Shaping a nanobody against an archaeal DUF1844 protein

The target was a DUF1844 domain-containing protein from a Candidatus Bathyarchaeota archaeon, or possibly one domain of it.

The target sequence: MSDPSGQPVELLQLDIEEILQFFISVTSTKSVLYLGANLTADQEPNKDLEKARISIDTTRMLVETLKPLISKEEAKQLNEVVSNLQLAYVKEAD

The binder was a nanobody, starting from this sequence: QVQLQESGGGLVQAGGSLRLSCAASGSSSIFRLAGWYRQAPGKQREFVAISIGFITNYAGSVKGRFTISRDNAKNTVYLQMNSLEPEDTAVYYCNVLATIKLYWGQGTQVTVSA

The two are predicted to dock like this:
């Protein structure tokens, strides 16, 4: 059931570019959390390197799919997110 | 490096409204996550609102009264607070996820008098 303006939007009403941006936002956030960050400063991280690898790989594939549909500046920023996640993963994995 | 500065806090009577702003500097405009948290005296910092992409979510105690929004062109995150109650009195903090690092603001005081 729809909520007032500013509430969650049904995914089927969005164009594919918006859907990809949303998924990238979610999977990149999950990647950061699985690498050990937390949203509350005093909580223990929920670190899980196996799930971090999965979410980072998923983010990378989503970014590759989106890149032809966005500007070069946006593509560069998303590439930097993926590269930084991969580097952070390697650092945490050993 | 991202620096966050909250503003818009202050003293307001119960039933009133405030709009908090969280201005980010030193970064590009892409934030994958933005959030608001608050800490009342003697309590731990608690979740208030979060925005991930176009999805928003709220703590049950503020749902329907508070609205998180953002203006990516201005690198600013907002919290519109309506129907304020004395129990909303706290220091309010914003955070953002820029690239892969979570940044926190220094906080702004909100005081709601009966």
């Amino acid at each position: 059931m729809s909520d007032p303006s500013g509430q969650p939007v049904e995914l089927l009403q969005l164009d594919i570019e918006e859907i990809l941006q949303f998924f990238i936002s979610v999977t990149s956030t999950k990647s950061v959390l699985y690498l050990g960050a937390n949203l509350t400063a005093d909580q223990e991280p929920n670190k899980d390197l196996e799930k971090a690898r999965i979410s980072i790989d998923t983010t990378r594939m989503l970014v590759e799919t989106l890149k032809p549909l966005i500007s070069k500046e946006e593509a560069k920023q998303l590439n930097e997110v993926v590269s930084n996640l991969q580097l952070a993963y390697v650092k945490e994995a050993d | 490096q991202v620096q966050l500065q909250e503003s818009g806090g202050g003293l307001v009577q119960a039933g009133g409204s405030l709009r908090l702003s969280c201005a980010a500097s030193g970064s590009s405009s892409i934030f994958r996550l933005a959030g608001w948290y608050r800490q009342a005296p003697g309590k731990q910092r608690e979740f208030v609102a979060i925005s991930i992409g176009f999805i928003t979510n709220y703590a049950g105690s503020v749902k329907g009264r508070f609205t998180i929004s953002r203006d990516n062109a201005k690198n600013t995150v907002y919290l519109q607070m309506n129907s304020l109650e004395p129990e909303d009195t706290a220091v309010y903090y914003c955070n953002v996820l820029a690239t892969i690092k979570l940044y926190w603001g220094q906080g702004t005081q909100v005081t709601v008098s009966a």

Numbering ran sequentially along each chain, with no antibody scheme. The site lay mainly on helical stretches of the target, from E18 to V32 and from Q77 to A88, along with L11 and loop residues including L14, L39 and T40. All structures and outcomes were computed, and none was measured.

We began with I to V at binder position 55, in CDR2, and L to I at position 102, in CDR3. The starting design could not be placed reliably on the target, so neither old residue had contacts to describe. According to the prediction, the variant bound better, and it became the running best. V55 rested against the target's F22, and I102 against its L39. Both were hydrophobic pairings, but neither change could be credited separately.

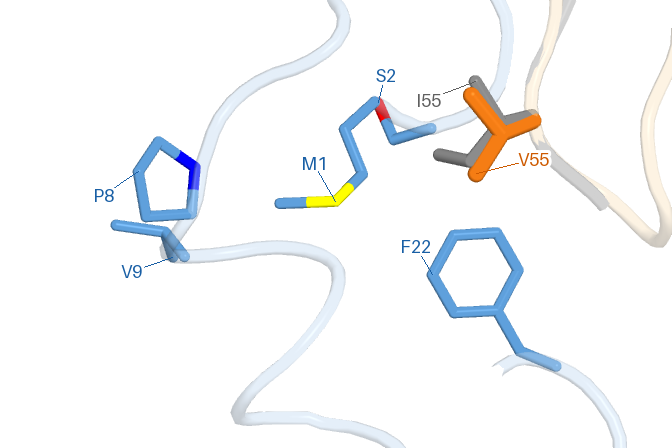
I to V at position 55, near the target's V9 and F22, with the old side chain gray, the new one orange and target residues blue. Throughout, dashed lines are the polar contacts of just the one model drawn; some don't hold up in repeat predictions, and the text doesn't count them.

The next step was T to N at position 99, in CDR3, where threonine had leaned on the target's N84. The predicted effect was stronger binding, and the change was kept. N99 hydrogen-bonded to N84 and touched the target's V81. Its amide probably reached a polar partner that the shorter threonine could only lie against.

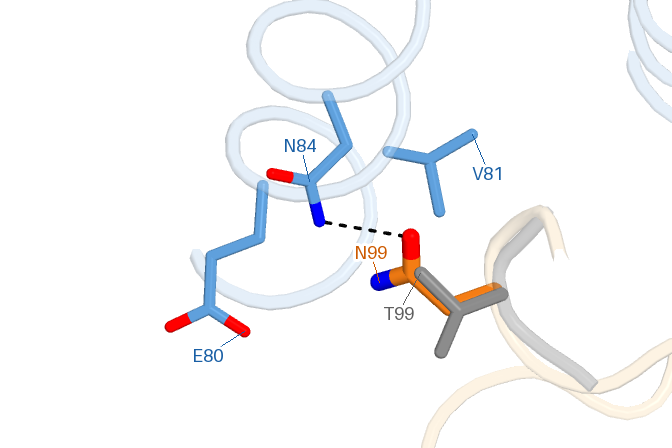
T to N at position 99, with the target's E80, V81 and N84.

Then came F to H at position 54, N to I at 95, and I to N at 100. F54 had touched the target's L14 and F22, N95 had hydrogen-bonded to the backbone of its L39, and I100 had sat against its V32, N84 and L85. The computed call was strongly unfavorable, and the variant was dropped. No dependable binding arrangement remained. Making hydrophobic contacts more polar while removing a hydrogen bond may have been too much, though the blame could not be divided.

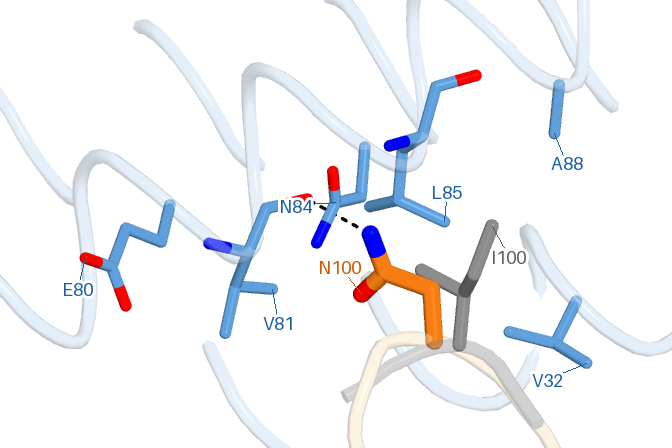
I to N at position 100, with the target's V32, N84 and L85.

The following step combined F to I at position 54, L to S at 97, and N to L at 99. F54 had met the target's L14 and F22, L97 its T29 and V32, and N99 its V81 and N84. Relative to the running best, the predicted interaction was far weaker, so the changes were discarded. The binder again could not be placed reliably. Serine offered less nonpolar surface and leucine could not reproduce the N99 hydrogen bond, so there were several plausible causes.

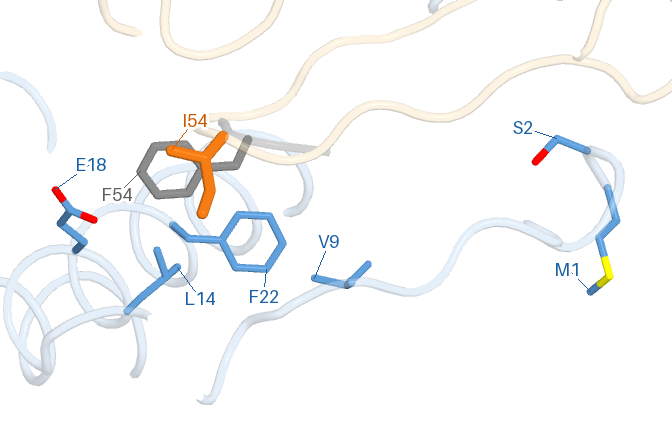
F to I at position 54, with the target's L14, E18 and F22.

Next were F to I at position 31 and R to L at 32, both in CDR1, with N to D at 57 in CDR2. Only R32 had consistently engaged the target, hydrogen-bonding to Q21 and touching S25. The variant was predicted to outperform the running best, and it took over. L32 touched the target's S25 and V81 and hydrogen-bonded to S25 through its own backbone, while I31 and D57 found no lasting partners. Neighboring contacts shifted, and the binder's Y37 let go of the target's L39. A nonpolar residue beside V81 was a plausible benefit, though it was not isolated.

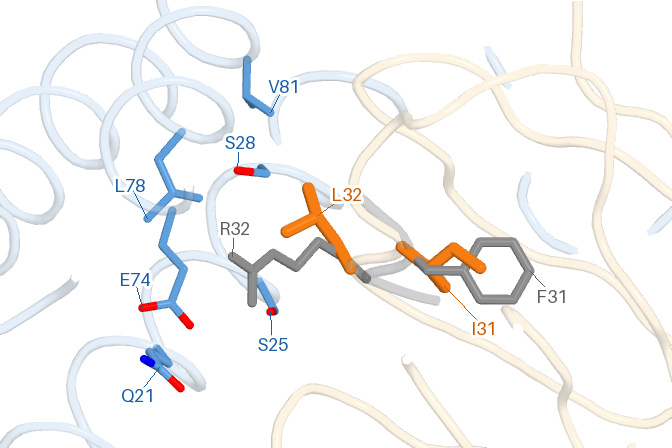
R to L at position 32 and F to I at 31, with the target's Q21, S25 and V81.

We then came to I to V at position 100, where isoleucine had rested on the target's N84 and L85. With valine there, affinity was expected to fall sharply, and isoleucine stayed. V100 kept the same partners, but the binder's I30 lost the target's L78, and its L32 lost both the contact and the hydrogen bond with S25. Removing a methyl group apparently altered how the binder sat, with effects reaching CDR1.

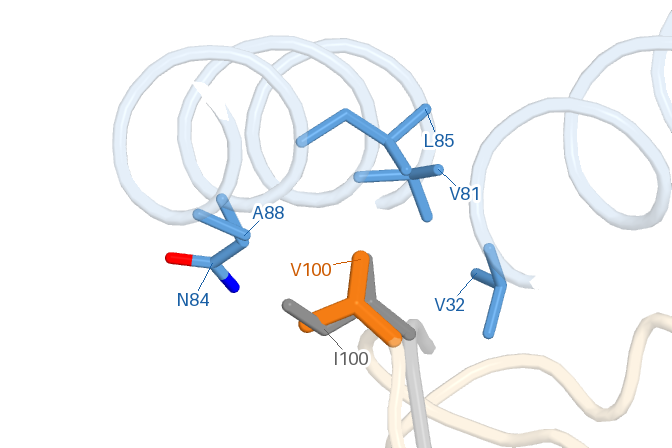
I to V at position 100, with the target's V32, N84 and L85.

Another step made I to F at position 30, L to Q at 33, and I to R at 52. On the target, I30 had touched Q77 and L78, L33 had touched T29, and I52 had touched F22 and S25. According to the prediction, this variant bound worse, and it was set aside. F30 kept its partners, Q33 hydrogen-bonded to T29, and R52 retained only F22. The binder's S28 gained a hydrogen bond to the target's E80, while its N95 lost the one to L39. The new polar contacts perhaps failed to repay the lost hydrophobic fit.

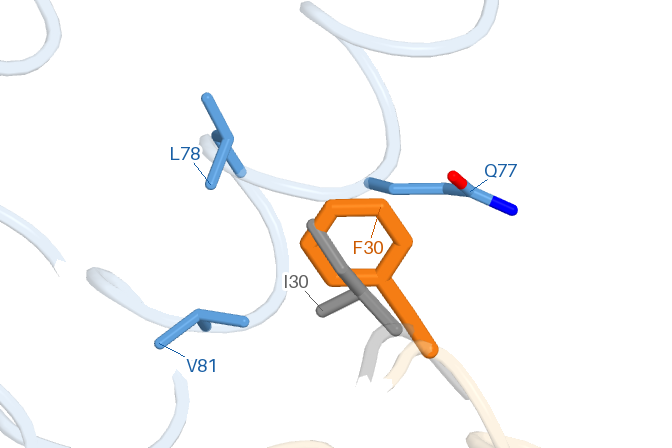
I to F at position 30, with the target's Q77, L78 and V81.

After that came L to I at position 32, where leucine had touched the target's S25 and V81 and made its backbone hydrogen bond. The expected effect was binding neither stronger nor weaker, so leucine remained. I32 kept only the contact with S25. Gains elsewhere, including the binder's I100 reaching the target's V32, may have offset the losses.

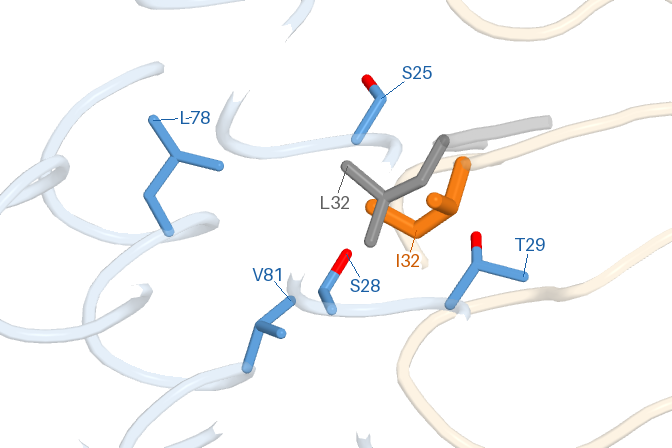
L to I at position 32, with the target's S25, L78 and V81.

The next change was I to M at position 52, in CDR2, where isoleucine had lain against the target's F22 and S25. The computed call was favorable, and methionine was carried forward. M52 touched only F22, and the binder's L32 also loosened against S25, so the contacts did not explain the gain. A flexible, sulfur-containing side chain might simply have fitted the aromatic ring better.

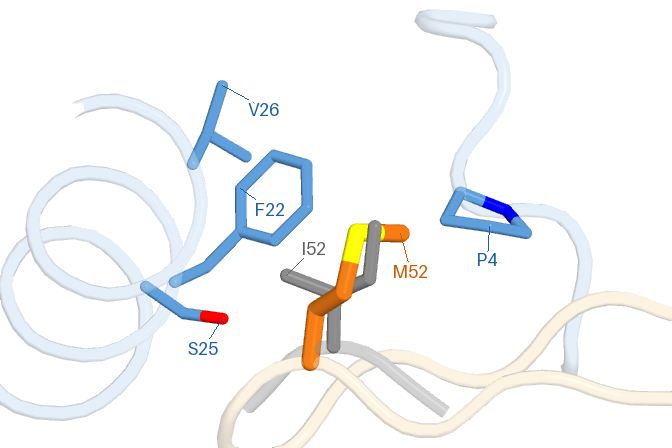
I to M at position 52, with the target's F22, S25 and V26.

Then came F to A at position 54, whose ring by now lay against the target's E18 and Q21. Relative to the running best, the predicted interaction was about the same, and phenylalanine stayed. A54 touched the target's L14, and the binder's M52 reached S25. The large ring thus seemed dispensable.

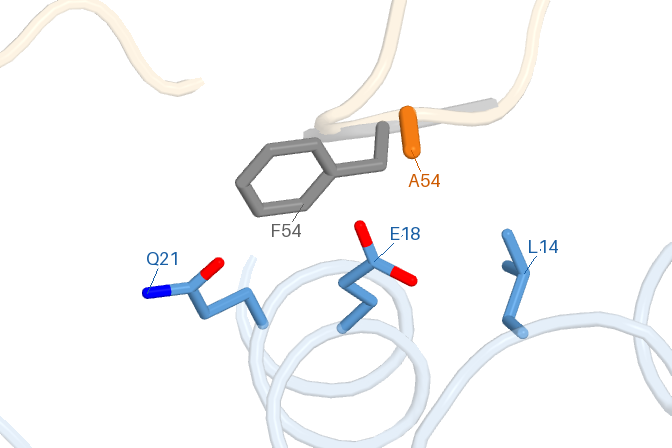
F to A at position 54, with the target's L14, E18 and Q21.

The following step paired T to V at position 56 with I to N at 100. T56 had no regular partner, while I100 had rested on the target's N84 and L85. The variant was predicted to perform far worse than the running best and was dropped. V56 found no partner either, and N100 kept the same neighbors, but the binder shifted and its N99 lost the hydrogen bond to N84. A polar amide beside the target's L85 was the likelier cause, given how sensitive position 100 had been to valine.

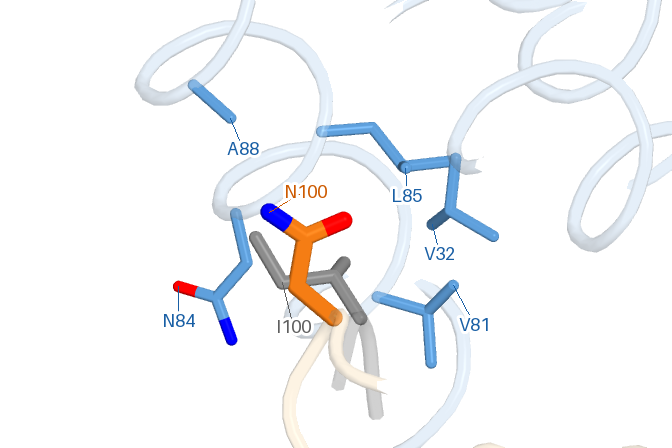
I to N at position 100, with the target's V81, N84 and L85.

Next came L to W at position 33, G to A at 53, and F to A at 54. L33 had touched the target's T29, G53 had only grazed its S25, and F54 had met its E18 and Q21. With these changes, affinity was expected to rise, and the variant became the running best. W33 hydrogen-bonded to T29 and reached the target's L39, A53 met Q21 and F22, and A54 met L14 and E18. The binder's W104 replaced its N95 in bonding to the L39 backbone. Since alanine at 54 had been neutral alone, the gain probably came from the broad tryptophan ring, the added methyl at 53, or both.

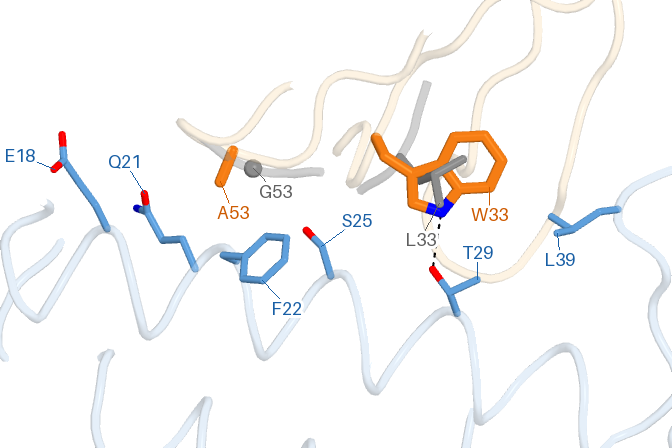
L to W at position 33 and G to A at 53, with the target's Q21, F22, T29 and L39.

We then reached I to M at position 30, L to N at 97, and N to G at 99. On the target, I30 had touched Q77 and L78, L97 had touched S28 and T29, and N99 had engaged V81 and N84. According to the prediction, the variant bound far worse, and it was discarded. No trustworthy placement emerged. Losing both a nonpolar side chain and a hydrogen bond from CDR3 could have accounted for this, though position 30 was not ruled out.

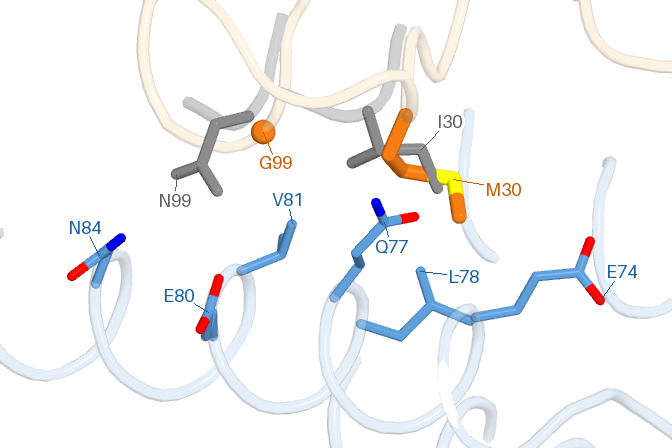
I to M at position 30 and N to G at 99, with the target's Q77, L78, V81 and N84.

Another step made L to I at position 32, A to I at 54, and L to I at 97. L32 had engaged the target's S25 and V81, A54 its L14 and E18, and L97 its S28 and T29. The predicted effect was much weaker binding, and none of the changes was kept. The modelled binder found no settled position. Isoleucine at 32 had been tolerated earlier, so suspicion fell on 54 and 97, where branching close to the backbone might have spoiled the fit.

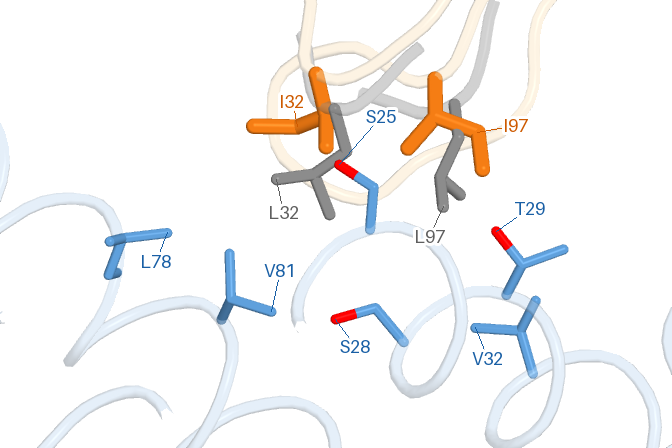
L to I at positions 32 and 97, overlaid on the earlier design's pose, with the target's S25, T29 and V81.

Then came A to G at position 54, V to L at 55, and N to G at 99. A54 had touched the target's L14 and E18, V55 its F22, and N99 its V81 and N84. The computed call was unfavorable, and the running best stood. L55 spread across the target's E10, L11, L14 and F22, but G54 had no lasting contact, G99 only brushed V81, and the binder's L32 lost V81. The glycines probably gave up more than the leucine added.

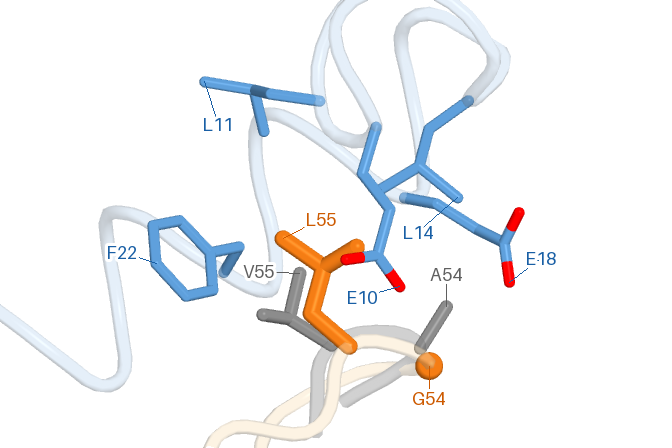
V to L at position 55 and A to G at 54, with the target's L11, L14, E18 and F22.

The next change was W to S at position 33, where tryptophan had hydrogen-bonded to the target's T29 and rested on its L39. Relative to the running best, the predicted interaction was weaker, so tryptophan stayed. S33 scarcely reached T29, and the binder's I102 and A54 lost the target's L39 and E18, respectively. Serine was presumably too short to span T29 and L39, which supported a real contribution from the ring.

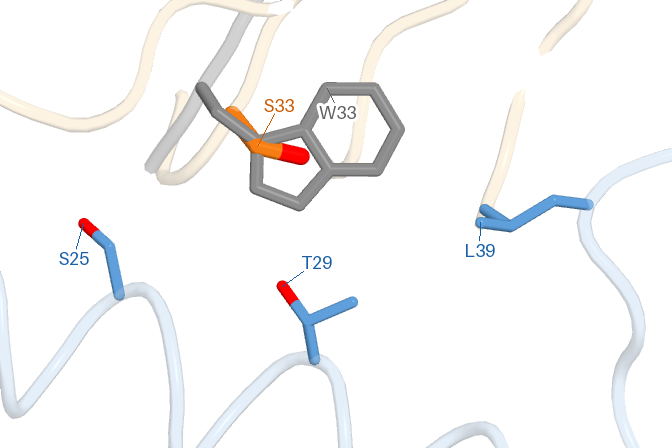
W to S at position 33, with the target's S25, T29 and L39.

The best design overall was the one that introduced W33, A53 and A54 together, while retaining I31, L32, M52, V55, D57, N99 and I102 from earlier steps. It was predicted to bind far better than the start, with a confidently modelled interface.

The final sequence: QVQLQESGGGLVQAGGSLRLSCAASGSSSIILWAGWYRQAPGKQREFVAISMAAVTDYAGSVKGRFTISRDNAKNTVYLQMNSLEPEDTAVYYCNVLANIKIYWGQGTQVTVSA

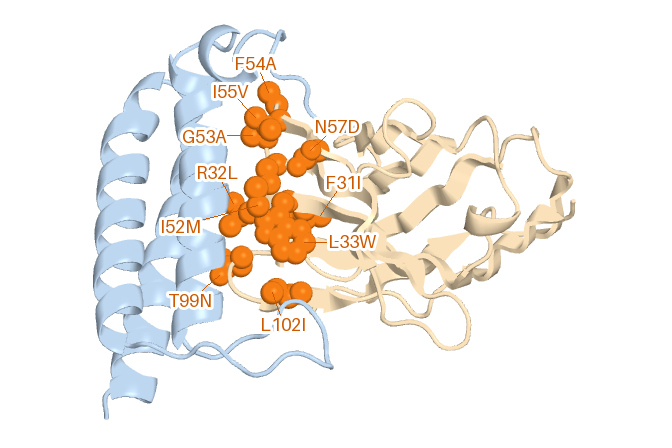
The whole final complex, with the target pale blue, the binder pale orange and the side chains that differ from the start as orange spheres.

So what did this target want? The predictions favored a largely hydrophobic binding face with well-placed hydrogen bonds. In CDR3, that meant isoleucine at 100 against the target's N84 and L85, and an amide at 99 bonding to N84. The binder's L97 lay against the target's S28 and T29, though it was never changed alone. In CDR1, the predictions favored tryptophan at 33, spanning the target's T29 and L39, and accepted leucine or isoleucine at 32, with I30 covering the target's Q77 and L78. In CDR2, they favored methionine at 52 and compact nonpolar residues at 53 and 55 around the target's F22, with alanine sufficient at 54. The binder's I102 and its framework residues Y37 and W104 covered the target's loop at L39 and T40.

The clearest things to avoid, by these predictions, were shortening the side chain at 100 and shrinking 33 to serine. Polar residues at 97 or 100, glycine at 99 and isoleucine at 54 also appeared only in poorer variants, but always alongside other changes, so those warnings were less certain.